# Replacements in a minibinder against a Telluria group DNA-binding protein

The starting design was a helical minibinder of 94 residues that sat with helices 1 and 4 against its target, a DNA-binding protein from the Telluria group (possibly one domain of it). All structures and binding effects here were computed, and none was tested experimentally.

Target sequence: MNANTDSNTITTLAKLVDCFDEEGFAKLAGVKLSTLDAWRKRGKGPEYVLLGCNYLYPIAGVQRHLSGLVRARSSSGPKRVLL

Starting design: SSMYRDLARILRRPVRELADPGIRRAIRILIRAIRVRDPRRALRAERRALRALRRALRRSRGAPARDIEFLRKAIRFAESLISETRQEIRRRHQ

This is the structural model for those sequences.
């Protein structure tokens, strides 16, 4: 795969294997691609699979990761939910 | 590229888990095509795979919905792959 790989090809591949591609996960999480790169380098963020030069994020892994980050409900003031 | 070789490796388990044998056979044709290194030979193999996938879809009335959904995703991937392979062939002839 060269530098001109069709992004639709990567997206259809990700869907086939039940993953977000990197752009899809960045949009879901509301972060930049550079933030994802920093997370991977620091051992943070959800599980990922590297296929060639493309990072794919299994949907189930993303769901677990996002659930683990959100413990308190957002409100107009701080509220703590006892779990 | 190496992405497509890795894809063949990771698809082995999902393909074994397909219940419909016709769909499984068509996906295996696609997997063989993505291993072809020469772009012109790859294009021919990818087109054969797409035809096999589409035939399997037409004959999938008794297949589980999960298998049919996987097959539809494989068709979209194969279409994108053909487009990419055509672009690679053109780039090599500039």
């Amino acid at each position: 795969m060269n530098a001109n790989t069709d992004s639709n090809t990567i997206t259809t591949l990700a869907k086939l294997v039940d993953c977000f591609d990197e752009e899809g996960f960045a949009k879901l999480a509301g972060v930049k691609l550079s933030t994802l790169d920093a997370w991977r380098k620091r051992g943070k963020g959800p599980e990922y699979v590297l296929l060639g030069c493309n990072y794919l994020y299994p949907i189930a892994g993303v769901q677990r990761h996002l659930s683990g980050l959100v413990r308190a409900r957002s409100s107009s003031g701080p509220k703590r939910v006892l779990l | 590229s190496s992405m497509y070789r890795d894809l063949a490796r990771i698809l082995r388990r999902p393909v074994r888990e397909l219940a419909d044998p016709g769909i499984r056979r068509a996906i295996r044709i696609l997997i063989r095509a993505i291993r072809v290194r020469d772009p012109r030979r790859a294009l021919r193999a990818e087109r054969r795979a797409l035809r096999a996938l589409r035939r399997a879809l037409r004959r999938s009335r008794g297949a589980p919905a999960r298998d049919i959904e996987f097959l539809r995703k494989a068709i979209r991937f194969a279409e994108s792959l053909i487009s990419e392979t055509r672009q690679e062939i053109r780039r090599r002839h500039q």

On binder helix 1, Met3, Asp6 and Ile10 lay against target Leu51, while Tyr4, Leu7 and Leu11 met target Met1, Leu13 and Leu16, respectively. On helix 4, Phe77 nestled among target Thr9, Thr12, Leu13 and Leu16, and Phe70 also covered that last leucine. Polar contacts bordered this greasy patch: binder Lys73 paired with target Asp18, and binder Ser80 hydrogen-bonded to target Asn8 and Thr9.

## 1. Glutamate 84 to tyrosine

With binder glutamate 84 changed to tyrosine, predicted recognition of the target was far poorer than in the starting design, the first baseline. Glu84, on helix 4, had rested against target Thr5, but the variant could not be placed reliably. An aromatic ring may have been too bulky for this polar edge.

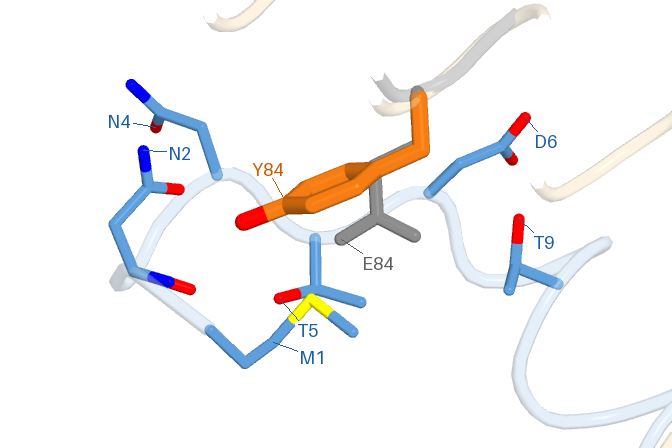
Glutamate 84 to tyrosine, overlaid on the earlier pose, with the old side chain gray, the new one orange and target residues including Thr5, Asp6 and Thr9 blue. Dashes in these pictures mark polar contacts in a single prediction; some don't hold up in repeat predictions, and the text doesn't count them.

## 2. Tyrosine 4 to arginine

Changing tyrosine 4 to arginine was predicted to be neutral for binding, and the baseline stood. The ring on helix 1 had touched target Met1, whereas arginine found no lasting partner, suggesting that this contact mattered little.

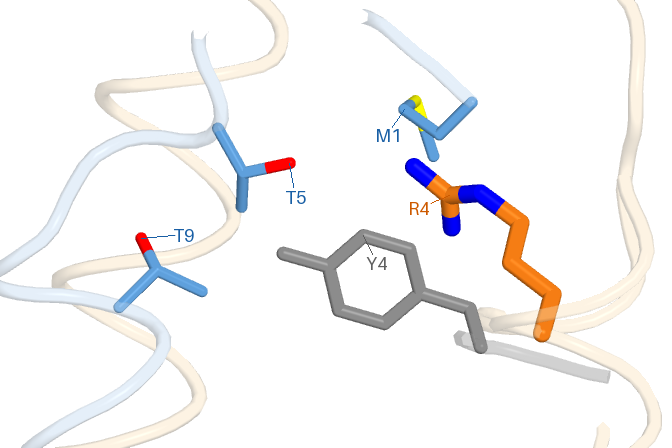
Tyrosine 4 to arginine, with target Met1, Thr5 and Thr9.

## 3. Glutamate 84 to isoleucine

The glutamate 84 to isoleucine variant was expected to bind far less avidly than the baseline. Replacing the acid beside target Thr5 again left no dependable binding mode. Since isoleucine is smaller than tyrosine, loss of the carboxylate seemed a better shared explanation than bulk alone.

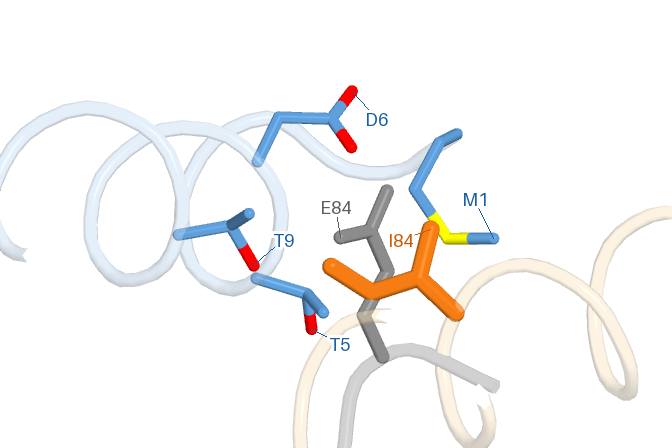
Glutamate 84 to isoleucine, with target Met1, Thr5, Asp6 and Thr9.

## 4. Positions 2, 73, 80 and 88

This step changed serine 2 to isoleucine, lysine 73 to serine, serine 80 to isoleucine and glutamate 88 to serine. Modeled recognition was far poorer than in the baseline, with no reliable placement. Binder Ser2 and Glu88 had made little or no contact. Losing the Lys73 salt bridge and the Ser80 hydroxyl was therefore a plausible cause, though neither change was isolated.

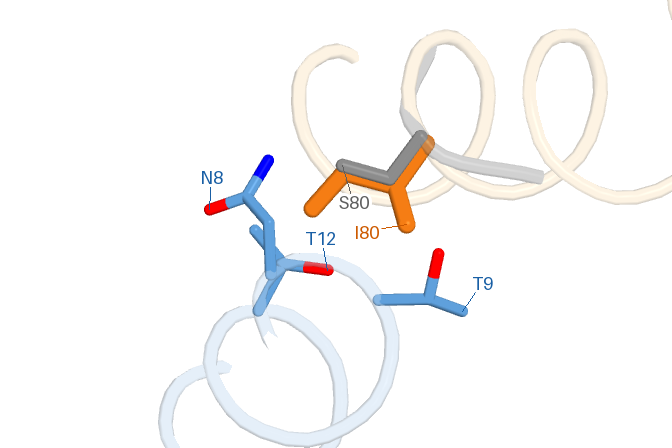
Serine 80 to isoleucine, overlaid on the earlier pose, with target Asn8, Thr9 and Thr12.

## 5. Positions 2, 73, 77 and 88

Together, serine 2 to aspartate, lysine 73 to isoleucine, phenylalanine 77 to glutamine and glutamate 88 to aspartate were computed to be highly unfavorable for binding. No convincing complex emerged. The set removed the charge facing target Asp18 and put a polar amide where a ring had covered target Leu13 and Leu16. Either could have hurt, but the effects were inseparable.

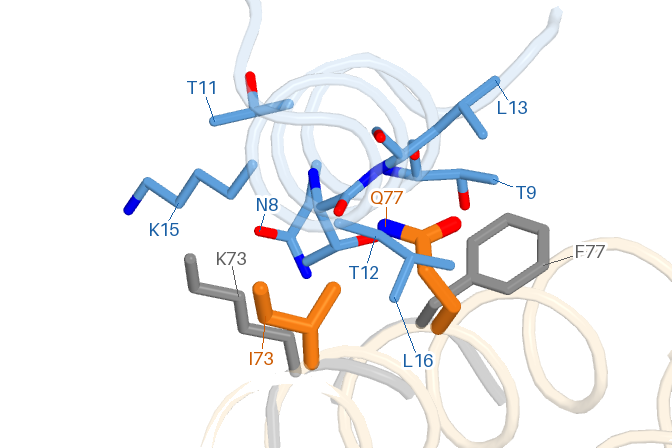
Phenylalanine 77 to glutamine and lysine 73 to isoleucine, overlaid on the earlier pose, with target Thr9, Thr12, Leu13, Lys15 and Leu16.

## 6. Alanine 74 to leucine

The alanine 74 to leucine variant was predicted to bind far less avidly than the baseline. Ala74, on helix 4, had only grazed target Leu16, and with leucine the binder's position became uncertain. There was probably little spare room between binder Phe70 and Phe77.

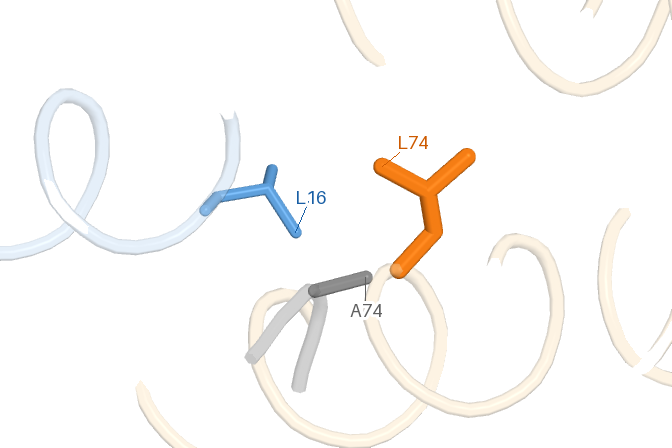
Alanine 74 to leucine, with target Leu16.

## 7. Serine 2 to proline

In the serine 2 to proline variant, computed recognition roughly equaled that of the baseline, which was retained. Neither residue engaged the target steadily, and proline is often tolerated at the start of a helix.

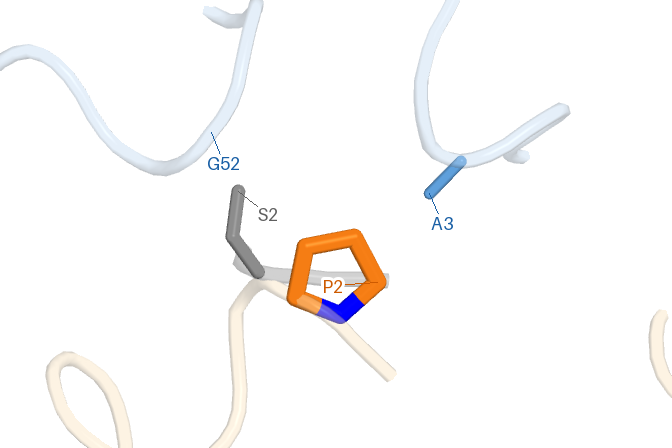
Serine 2 to proline, with target Ala3 and Gly52.

## 8. Isoleucine 29 to valine

Changing isoleucine 29 to valine was favorable for predicted binding, and the variant became the baseline. Neither side chain on helix 2 held a target contact, but binder Met3 now reached target Ile10. Trimming a methyl group may have adjusted how the helices packed, although direct contacts did not explain the gain.

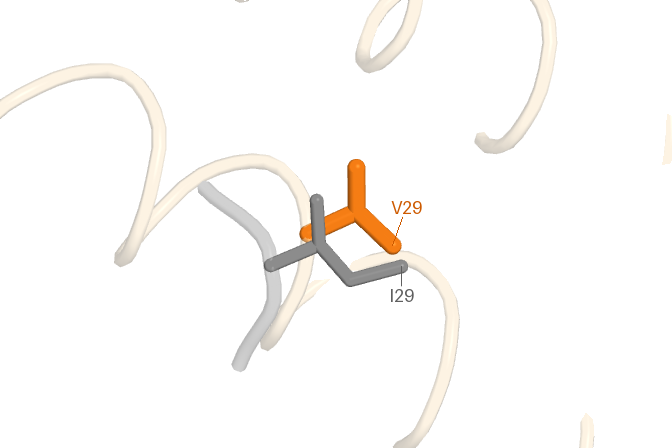
Isoleucine 29 to valine, with no target residue near enough to draw.

## 9. Phenylalanine 77 to tyrosine

The phenylalanine 77 to tyrosine variant was expected to bind less avidly than the baseline. The ring kept its target neighbors, but the binder shifted. Its Met3 left target Ile10 and met Gly52, while its Leu7 and Ile10 reached target Leu51 and Val17, respectively. The added hydroxyl perhaps fitted poorly in this partly nonpolar site.

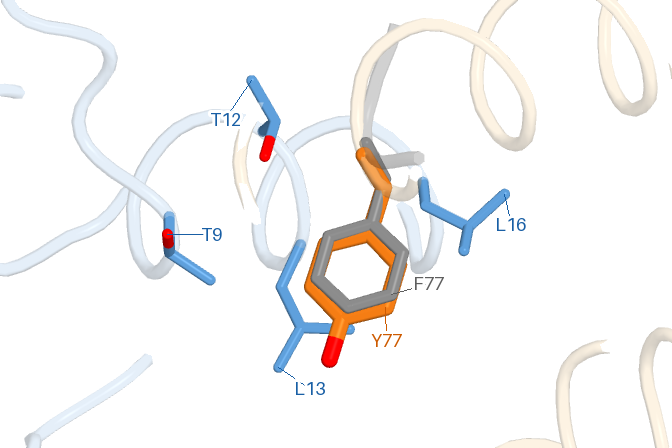
Phenylalanine 77 to tyrosine, with target Thr9, Thr12, Leu13 and Leu16.

## 10. Methionine 3 to valine

With methionine 3 changed to valine, modeled recognition was poorer than in the baseline. Valine kept target Leu51 but lost target Ile10, apparently being too short to span both. Binder Ser80 also traded a hydrogen bond with target Thr12 for bonds with Thr9.

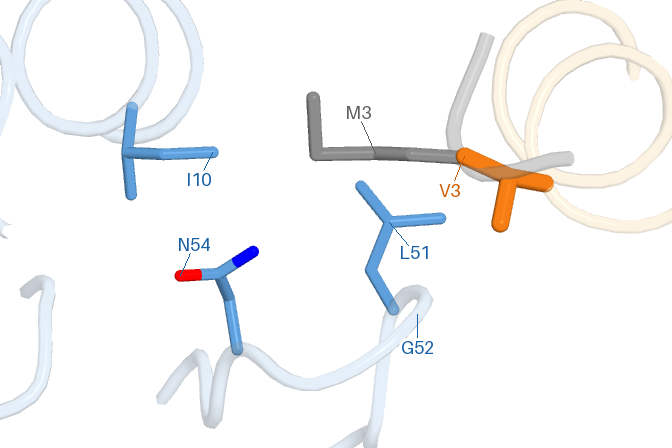
Methionine 3 to valine, with target Ile10, Leu51, Gly52 and Asn54.

## 11. Leucine 7 to phenylalanine

Changing leucine 7 to phenylalanine was predicted to be unfavorable for binding. The ring kept target Leu13 and added target Ile10 and Leu51, but binder Met3 lost those same partners. Binder Ser80 again exchanged its bond to target Thr12 for bonds to Thr9. The larger side chain seemed to gain contacts by displacing a useful neighbor.

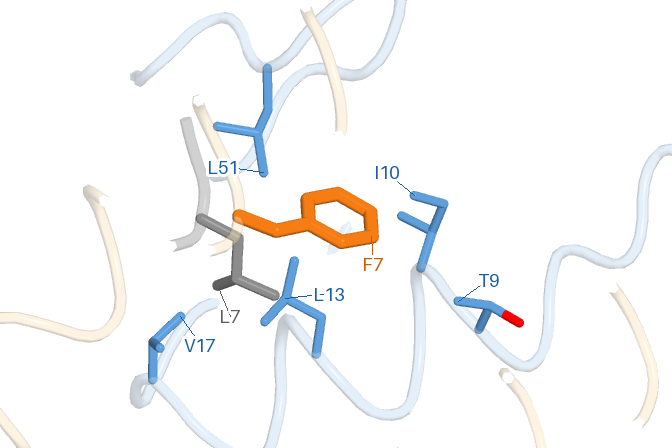
Leucine 7 to phenylalanine, with target Ile10, Leu13, Val17 and Leu51.

## 12. Proline 14 to methionine

The proline 14 to methionine variant was expected to bind more avidly than the baseline and was carried forward. Proline had lacked a steady partner, whereas methionine lay against target Val17, plausibly extending the hydrophobic face of helix 1. Binder Met3, Ile10 and Glu84 also gained contacts with target Gly52, Val17 and Asp6, respectively.

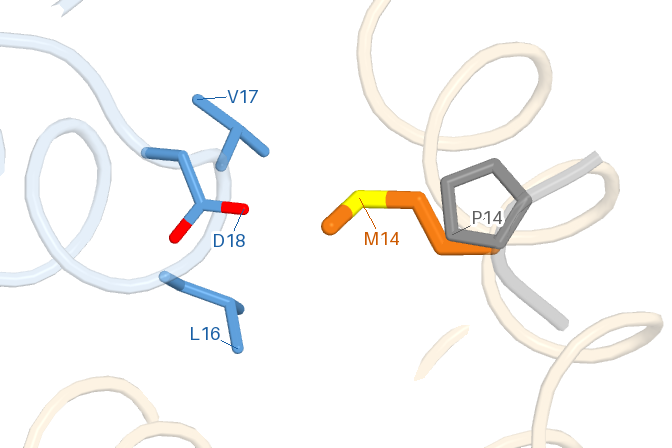
Proline 14 to methionine, with target Leu16, Val17 and Asp18.

## 13. Arginine 86 to glutamate

In the arginine 86 to glutamate variant, predicted recognition was about equal to that of the baseline, which stayed. Neither residue at this helix 4 position held on to the target, which probably explained why reversing the charge mattered little.

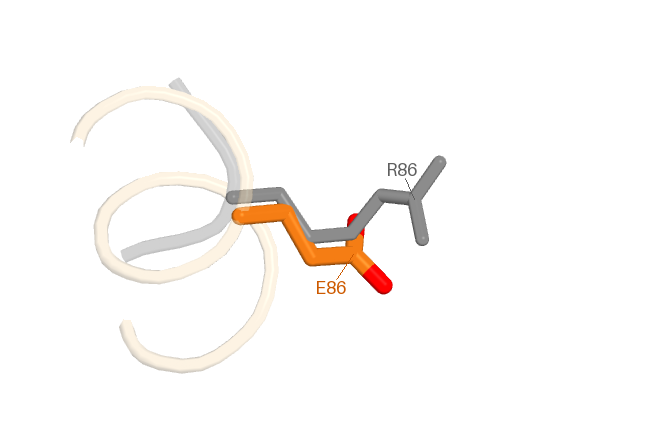
Arginine 86 to glutamate, with no target residue near enough to draw.

## 14. Positions 27, 76, 84 and 87

This step combined isoleucine 27 to methionine, arginine 76 to aspartate, glutamate 84 to aspartate and glutamine 87 to arginine. The set was computed to be favorable for binding, and all four replacements entered the baseline.

Where binder Gln87 had made no lasting contact, Arg87 formed a salt bridge with target Asp6. Binder Asp84 kept the glutamate's hydrogen bond to target Thr9 and added one to the backbone of target Asp6. This brought like charges close, a cost that Arg87 may have offset. Binder position 27 stayed off the interface, and position 76 still only brushed target Thr12. No single replacement could be credited.

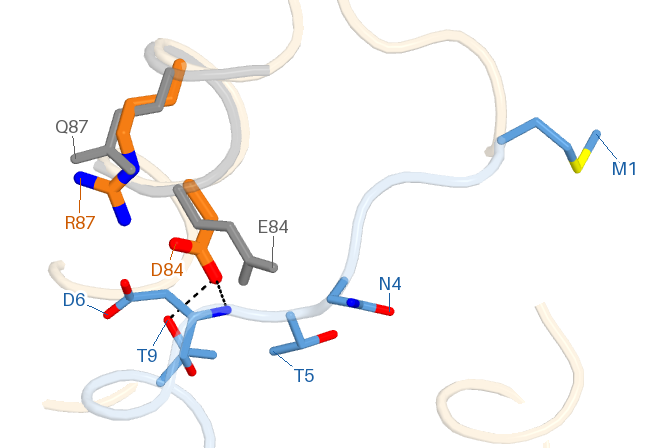
Glutamate 84 to aspartate and glutamine 87 to arginine, with target Thr5, Asp6 and Thr9.

## 15. Positions 6, 70, 74 and 76

A binder variant combining aspartate 6 to methionine, phenylalanine 70 to tyrosine, alanine 74 to methionine and aspartate 76 to glutamine was predicted to bind far less avidly than the baseline. It had no trustworthy placement. Binder Asp6 and Asp76 had been marginal contacts, while Phe70 and Ala74 had faced target Leu16. Crowding there would agree with step 6, but the cause remained unresolved.

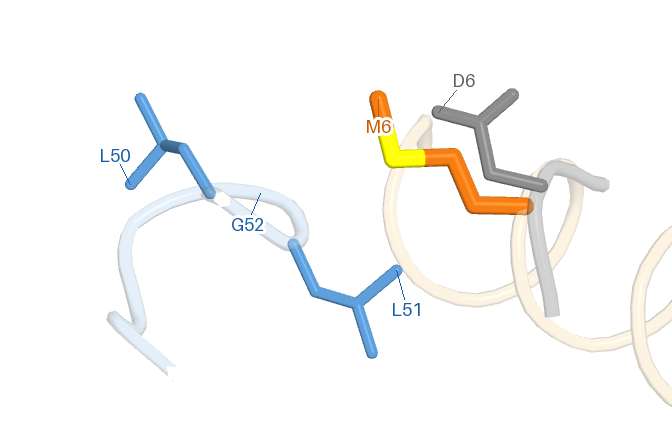
Binder aspartate 6 to methionine, with target Leu50, Leu51 and Gly52.

## 16. Methionine 14 to lysine

With methionine 14 changed to lysine, modeled recognition about matched the baseline, so methionine stayed. Lysine preserved the contact with target Val17, presumably through its hydrocarbon stem, and added a salt bridge to target Asp18. Competition from water may have limited the value of that pair.

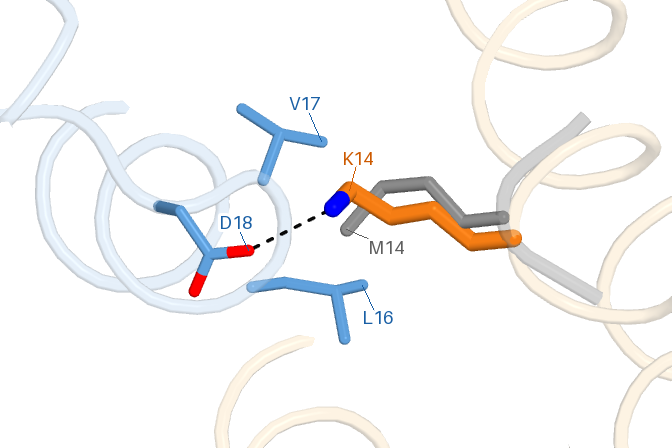
Methionine 14 to lysine, with target Leu16, Val17 and Asp18.

## 17. Leucine 7 to arginine

Changing leucine 7 to arginine was strongly unfavorable for predicted binding. Arginine still touched target Leu13 and Leu51, and binder Ile10 and Ala74 gained contacts with target Leu51 and Leu16, respectively. However, binder Met3 lost target Ile10 and Leu51, and binder Asp84 lost its bond to the target Asp6 backbone. Placing a charge among leucines probably compounded the displacement seen with phenylalanine.

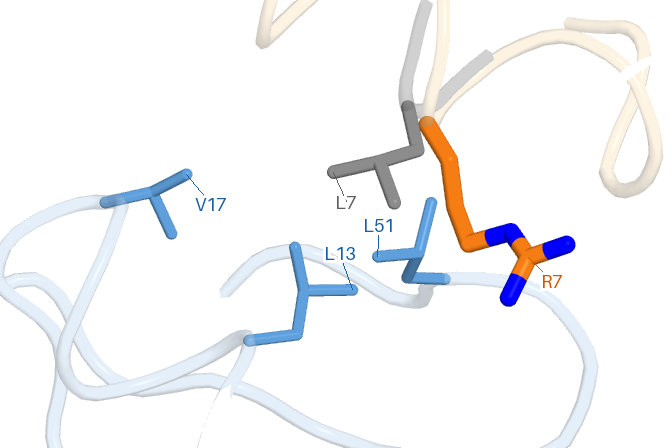
Leucine 7 to arginine, with target Leu13, Val17 and Leu51.

## The final design and what the target favored

The best design came from step 14 and was predicted to bind far better than the start. It carried proline 14 to methionine, isoleucine 27 to methionine, isoleucine 29 to valine, arginine 76 to aspartate, glutamate 84 to aspartate and glutamine 87 to arginine. Its interface was modeled with confidence.

Final design: SSMYRDLARILRRMVRELADPGIRRAMRVLIRAIRVRDPRRALRAERRALRALRRALRRSRGAPARDIEFLRKAIDFAESLISDTRREIRRRHQ

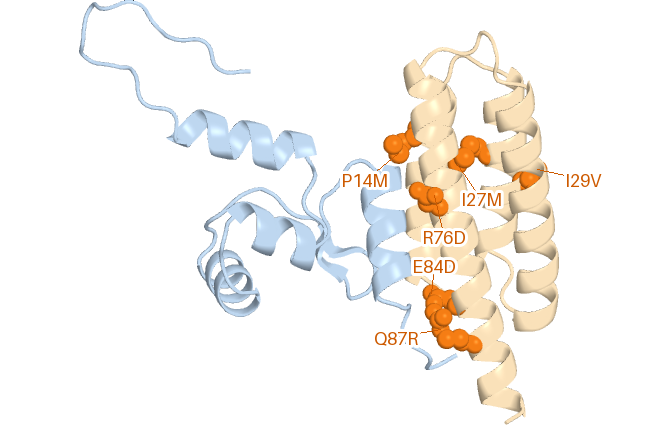
The final complex, with the target pale blue, the binder pale orange and side chains that differ from the start as orange spheres.

The predictions favored a closely fitted nonpolar face over target Ile10, Leu13, Leu16, Val17 and Leu51. On binder helix 1, this meant a long, flexible Met3, a moderately sized Leu7, aliphatic Ile10 and Leu11, and methionine or lysine at position 14. On helix 4, it meant the rings of Phe70 and Phe77 flanking a small Ala74.

Around that face, they favored polar partners: binder Lys73 for target Asp18, binder Ser80 for target Asn8, Thr9 and Thr12, and binder Asp84 with Arg87 near target Asp6, although these were changed only in groups. They argued against shortening binder position 3, adding bulk or charge at 7, enlarging 74, adding a hydroxyl at 77, or exchanging the acid at 84 for an aromatic or aliphatic side chain.